Reading a binder against a histidine phosphatase, one mutation at a time

Let us begin with a histidine. It lies in a pocket of our target, a histidine phosphatase family protein from Bacteroidota, with an arginine just before it in the chain; the family is named for a histidine that carries phosphate during catalysis. Around the pocket are more basic side chains, a pair of glutamates, and a strand near the end of the chain that offers its backbone to a partner. Everything here, structures and binding effects alike, is computed, and nothing has been measured.

The target sequence: MKKNRMLIALAFACGLFSYSSQAQESFKGKRTFYIVRHAEKDKGNDPAISAIGKDRAGDLYRTLKDKKIKLIMATQYRRTGMTADSLRLYNKIDSIQYSADATGEQFASAVRLRTGRAKNILVVGHSNTLPALVRQLGVQDYRVKELPESEYDNLFVVTVKNGRATLRQLKYGKLSPPQDEVKKMSLE

The binder we start from, a minibinder of 67 residues: QKFSFKPTSVELDLKKYQIKITLEDYDENGRKLVLTLTFDFSPGGKEIMEELYEKIKEILEKYRPPQ

This is the structural model for those sequences.
């Protein structure tokens, strides 16, 4: 007596949505979000990706070129868009901008309002904001507050279907070096 | 003249037993000023160093731009 499909069907009559993540409330069907931090960067204010970062952008292209990505989402910072440039240019994929924020609410709004019918989306973000993006897509039990600033090789795959989100964590490209005993928090 | 140094990084170096805070400001001619605060610990202080570093991160996270 745990589930009754007829009772569920009757509750549907009032136009209630079943549970869905706020970021995908209006989308019908399955979506897959491929989420990475921007590639390695130069120093300075709003820097470009470095030479090593350009190699990583190539690795990202090779990793995702056959995933039928239809939309790229990047922040207002140059390094996030540049991380996707190889994939964007070779596969001729449209890009939109979302605002980086601590809660991921601007990302969630952009997903709801500005992603149209795209089923497979590349999202490029930042080490201290990316975990919030994963939670905004519906992975509520993802408890990580930020990624280590030394790691550029993480690929998060979030699949959203019928209001349920699942996460796979992968690596791509050349592995980032292991963090040694020196830790650094950048505030620029 | 008055200065308003802002922190630009915090480092934890467990090999050197140091926490280093770098702060920056500009003088009236637009030249960058850098202040480095280095806190040395005895070799037995590794756990308190890590705890202090995490507390500093918690305080500063609210002001931190995207990384």

The histidine is the target's H38, and its neighbour is R37. The binder reaches them with its C-terminal tail, where the backbone of Q67 hydrogen-bonds to R37, H38 and N128. Next to it, P66 nestles among the target's Y77, A100 and H126. At the other end of the interface, the binder's first strand, P7 to D13, runs along the target's K183 to L187, pairing backbone to backbone. Between them, helix 1 brings Y53, K57, L60 and E61 over M185 and L187, and R64 forms salt bridges with the target's E146 and E149. This starting design is our first reference.

The first round changes two neighbours on strand 3 of the binder, L37->I/T38->I. Neither old side chain has a steady contact with the target. The pair is predicted to be advantageous, and it becomes the reference. The new isoleucines do not touch the target either, and Y53 even loses its hydrogen bond to the backbone of M185. The interface contacts don't explain the gain; since isoleucine generally favours strands, a steadier binder fold is one possibility.

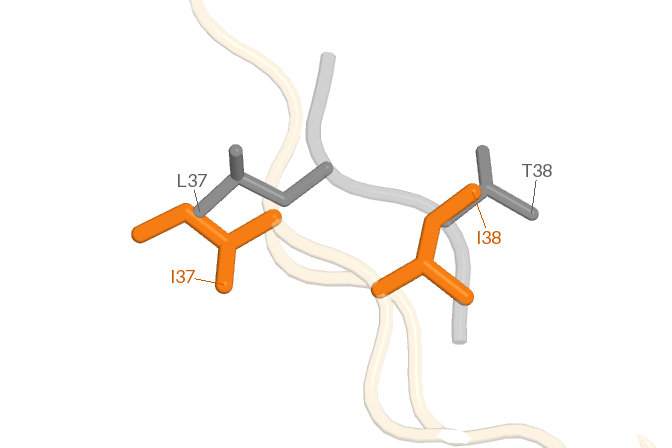
Close-up of L37->I/T38->I, with the old side chains in gray and the new ones in orange; no target residue is close enough to be drawn in blue. The close-ups each come from a single predicted structure, whose polar contacts are dashed; the text counts only contacts that most of the models share.

Next comes R64->N, in the loop after helix 1. R64 holds salt bridges to the target's E146 and E149, lies against M185 and L187, and hydrogen-bonds to the backbone of S186. What would a short, neutral side chain do here? The mutation is predicted to be severely damaging, and the reference stays. The model finds no placement of the mutant it can trust. Asparagine has no charge to offer the two glutamates, which is probably a large part of the loss.

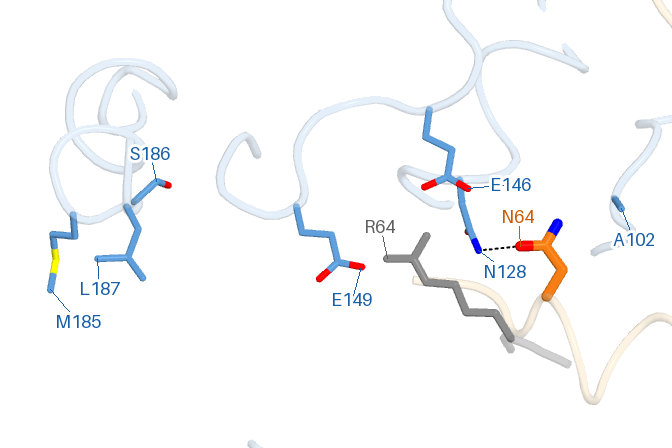
Close-up of R64->N, with the target's A102, N128, E146, E149, M185, S186 and L187.

The following round keeps charge and swaps shape: K15->R/K57->R. K15 rests against the target's E181, while K57 makes a salt bridge with E146 and touches M185. Together, these mutations are expected to reduce affinity strongly, so the reference is unchanged. No reliable pose emerges. Both positions keep their positive charge, so charge cannot explain the result, and we can't tell which arginine is responsible.

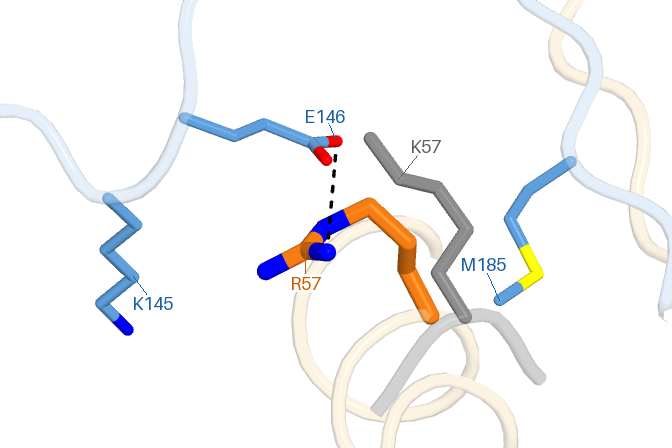
Close-up of K57->R, with the target's K145, E146 and M185.

Now to the first strand, with P7->E/L12->R. P7 sits against the target's L187. L12 pairs with the backbone of K183 and also covers that residue with its side chain. The double mutation is predicted to be highly damaging; we keep the reference. Again the modelled complex is uncertain. An arginine facing K183 would put two positive charges together, a plausible problem, but P7->E changes at the same time and may share the blame.

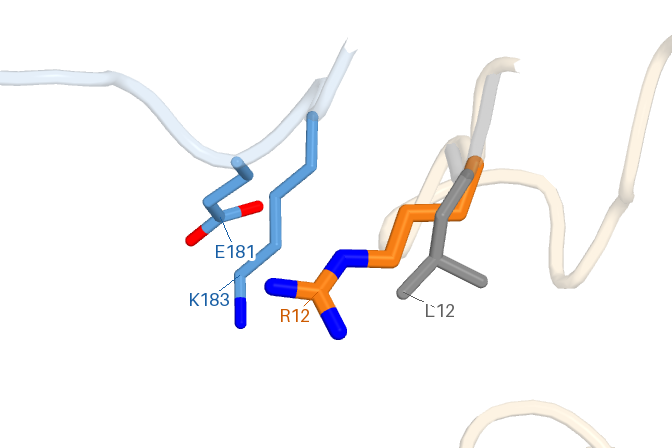
Close-up of L12->R, laid onto the earlier design's pose, with the target's E181 and K183.

L12 changes again in the next round, this time to a neutral polar residue, alongside a helix position: L12->Q/E61->Y. L12 has the same contacts with K183 as before, and E61 sits near the target's E146, negative beside negative. A large drop in affinity is expected, and the reference holds. The mutant has no dependable pose. Glutamine gives up the greasy character of leucine, which may matter, though the tyrosine could equally be at fault.

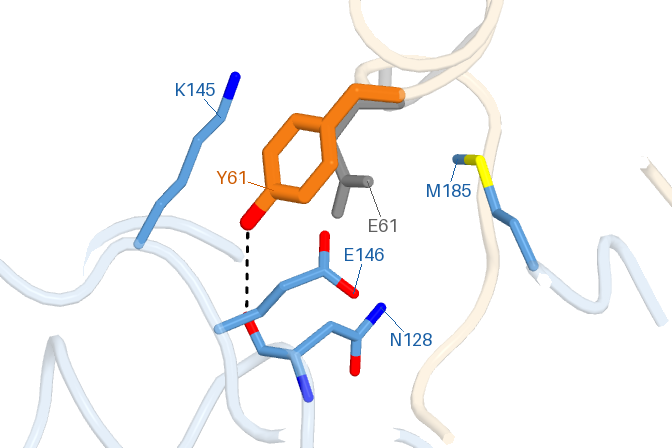
Close-up of E61->Y, with the target's N128, K145, E146 and M185.

Next, L14->E/Q67->R. L14 pairs with the backbone of E181 and touches its side chain. Q67 makes those backbone hydrogen bonds to R37, H38 and N128, while its side chain bonds to the backbone of S186 and E188. This pair is predicted to be badly damaging and is not carried forward. The model cannot settle the binding mode. Both new charges have a like charge nearby, E14 beside E181 and R67 beside R37, so repulsion is a fair suspicion for either one.

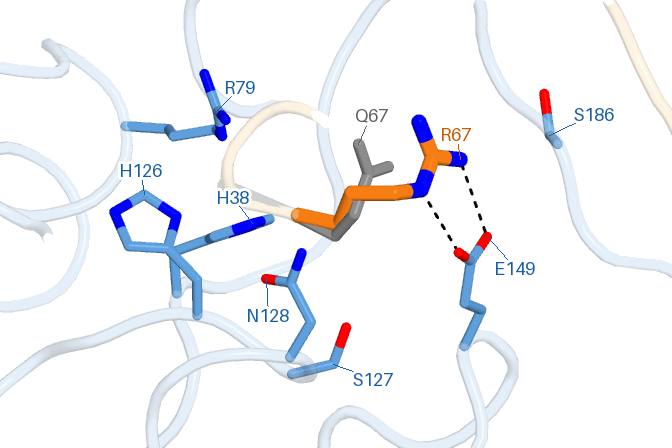
Close-up of Q67->R, with the target's H38, R79, H126, S127, N128, E149 and S186.

Here is a good one to guess: E61->A, alone. E61 carries a negative charge close to the target's E146, so removing it looks sensible. Yet the mutation is expected to reduce affinity, plainly though not drastically, and the reference remains. A61 makes only faint contact with E146 and M185. Meanwhile K57 loses its salt bridge with E146, and Q67 no longer touches S186. Those losses fit the result, but why removing E61 should cause them is unclear.

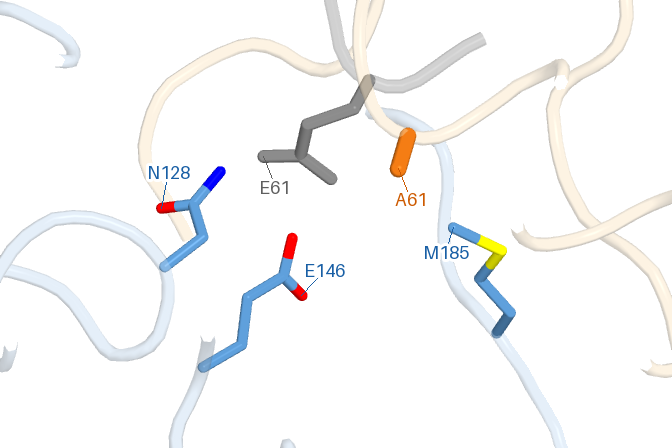
Close-up of E61->A, with the target's N128, E146 and M185.

The next round pairs a charge reversal with a trimmed side chain, E24->K/L60->V. E24, on strand 2, sits near the target's E188, another like-charged pair. L60, on the helix, covers L187. The combination is predicted to be strongly damaging, leaving the reference in place. No credible pose comes back. Valine is smaller than leucine and may cover L187 less well; the effect of the lysine cannot be separated from it.

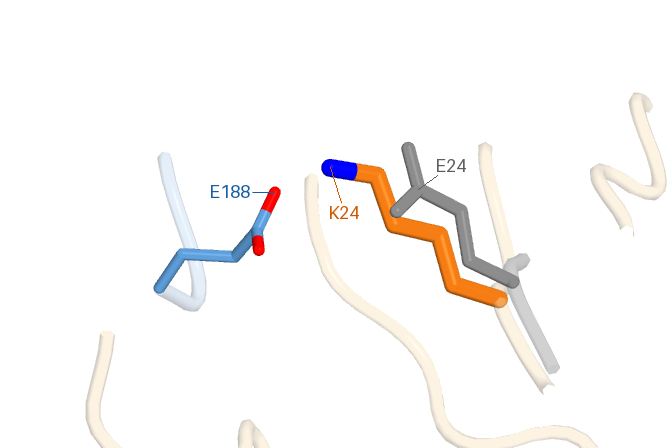
Close-up of E24->K, laid onto the earlier design's pose, with the target's E188.

Then two hydrophobic residues grow: V10->I/L14->F. V10 pairs with the backbone of M185, and L14 with that of E181. Affinity is expected to fall, by a plain margin, and the reference stands. This time the interface is well defined and even looks richer: I10 now touches M185, F14 reaches K183 as well as E181, and the binder's E11 gains a salt bridge with K184. The contacts don't explain the loss, a reminder that more contacts need not mean better predicted binding.

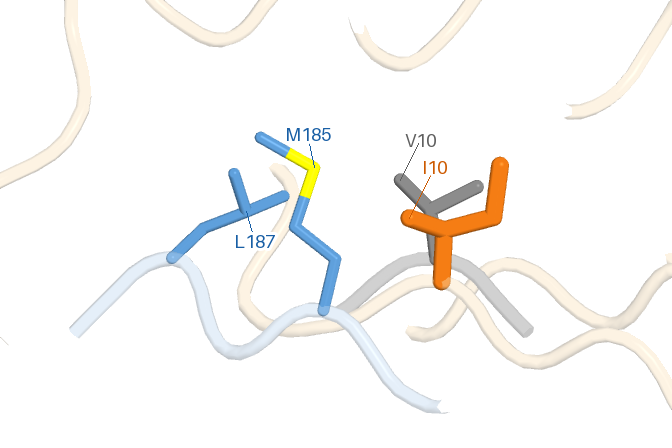
Close-up of V10->I, with the target's M185 and L187.

Back to the tail, with P66->Y. P66 lies among Y77, A100 and H126 of the target, and its backbone hydrogen-bonds to R79. With aromatic neighbours, is a tyrosine welcome? The mutation is predicted to be severely damaging, and we stay with the reference. The pose is no longer trustworthy. Tyrosine is much bulkier than proline, so crowding is the likely reason.

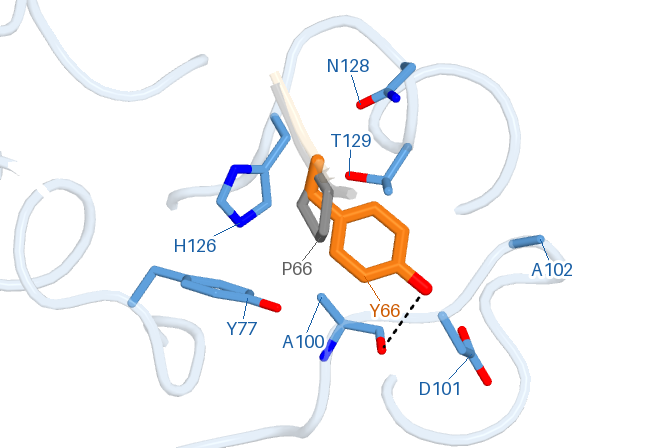
Close-up of P66->Y, with the target's Y77, A100, D101, A102, H126, N128 and T129.

The same proline now goes the other way in size, together with a gentle change on the strand: L12->M/P66->S. The old contacts are those we know, L12 on K183 and P66 in its pocket beside R79. A large loss of affinity is expected, and the reference survives. The model again offers no firm placement. Serine is smaller and more polar than proline and may fill the pocket poorly, but methionine at 12 has not been tested alone.

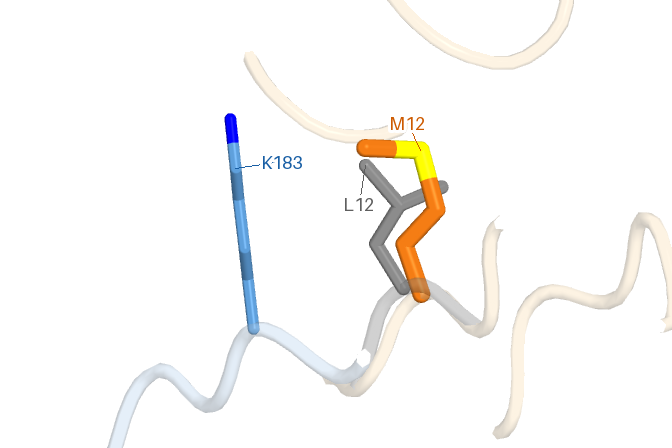
Close-up of L12->M, laid onto the earlier design's pose, with the target's K183.

One step along the tail, we try P65->K. P65 touches the target's L187 and E188, and its backbone hydrogen-bonds to N128. The mutation is expected to enhance affinity, and it becomes the new reference. K65 keeps the bond to N128, adds a backbone pairing with L187 and stays against E188, while R64 now touches N128. L14 loses its backbone bond with E181. A positive side chain beside the acidic E188 is probably favourable.

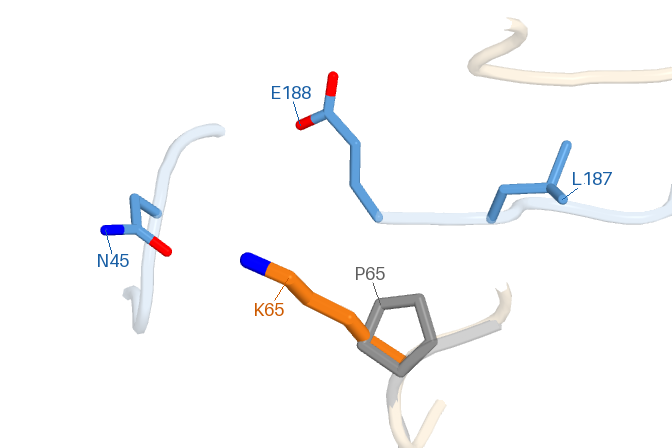
Close-up of P65->K, with the target's N45, L187 and E188.

On this new background comes E24->Q/Q67->R. E24 no longer has a steady contact with the target. Q67 still has its backbone bonds to R37, H38 and N128, and its side chain still bonds to the backbone of S186. The pair is predicted to be highly damaging, so the reference does not move. The mutant's pose can't be relied on. Arginine's charge near R37 is again a reasonable suspect, though E24->Q comes with it.

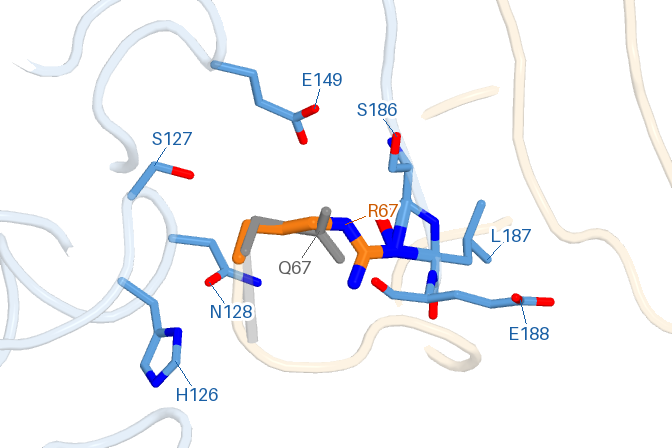
Close-up of Q67->R, with the target's H126, S127, N128, E149, S186, L187 and E188.

Position 67 now receives a small hydrophobic residue, in E51->K/Q67->V. E51, on helix 1, touches nothing on the target; Q67 has the contacts just described. These mutations are predicted to be advantageous together, and the design carrying them is the reference from here on. V67 keeps all three backbone bonds, gives up the side-chain bond to S186, and lies against N128, E149, S186 and E188. V10 gains contact with M185, while T8 loses E188. Valine adds no charge beside R37, which may help, but K51 could also contribute.

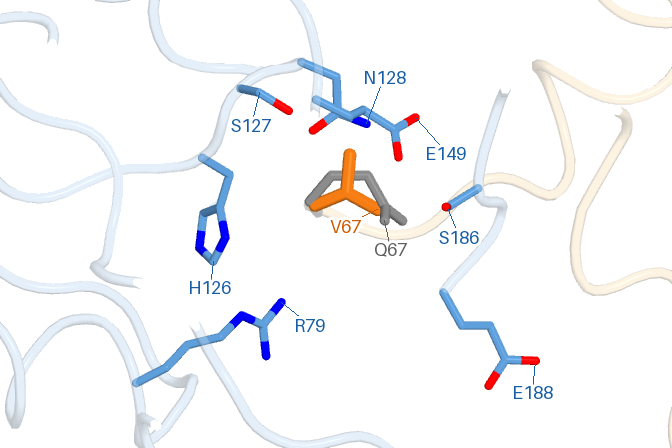
Close-up of Q67->V, with the target's R79, H126, S127, N128, E149, S186 and E188.

Finally for the helix end, V10->I/R64->E. V10 pairs with and touches M185; R64 has its salt bridges to E146 and E149, its contacts with M185 and L187, and its bond to the backbone of S186. The double mutation is expected to reduce affinity sharply, and the reference is retained. E64 finds a hydrogen bond to N128 but now places a negative charge near E146 and E149. Repulsion there is the likeliest cause, although V10->I is also present.

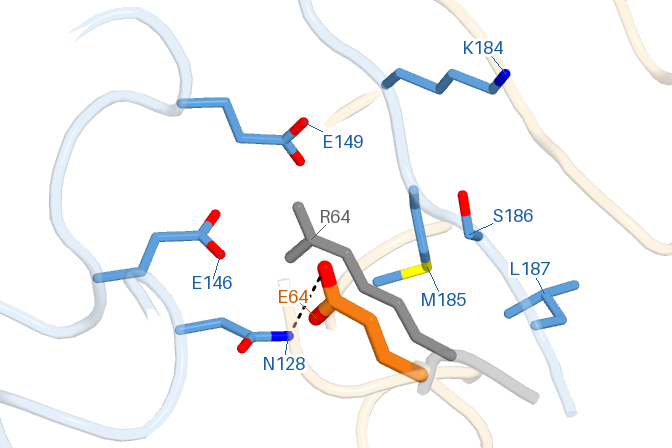
Close-up of R64->E, with the target's N128, E146, E149, K184, M185, S186 and L187.

So the best design is the one carrying L37->I, T38->I, P65->K, E51->K and Q67->V, and it is predicted to be far better than the start.

The best design: QKFSFKPTSVELDLKKYQIKITLEDYDENGRKLVLTIIFDFSPGGKEIMEKLYEKIKEILEKYRKPV

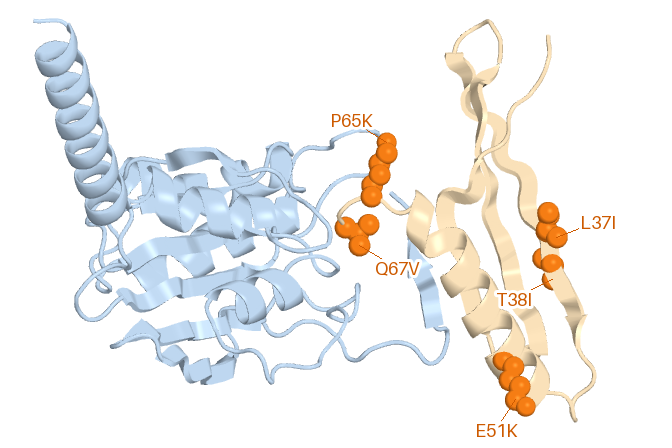
The whole final complex, with the target in pale blue, the binder in pale orange, and the side chains that differ from the start as orange spheres.

What does this target want from a binder, as far as the predictions go? They favor a long, positive side chain at 64, facing E146 and E149; neutral and negative replacements both fare badly, the negative one in company. They favor lysine at 65, near E188. At 66 they favor compact proline in the pocket of Y77, A100 and H126: tyrosine fails alone, serine in a pair. At 67, valine appears in a favorable pair, whereas arginine, near R37, appears only in damaging ones.

Along the first strand, the predictions favor backbone pairing with K183, M185 and L187, and leucine at 12 over K183. Arginine, glutamine and methionine there all belong to failed pairs, so the case is suggestive, not proven. Valine at 10 looks safer than isoleucine, with the same caution. On the helix, the predictions favor keeping E61, despite its like-charged neighbour, and they give no support for replacing K57 with arginine or L60 with valine, though neither was tried alone. Above all, avoid adding negative charge by E146 and E149, and be wary of positive charge by R37.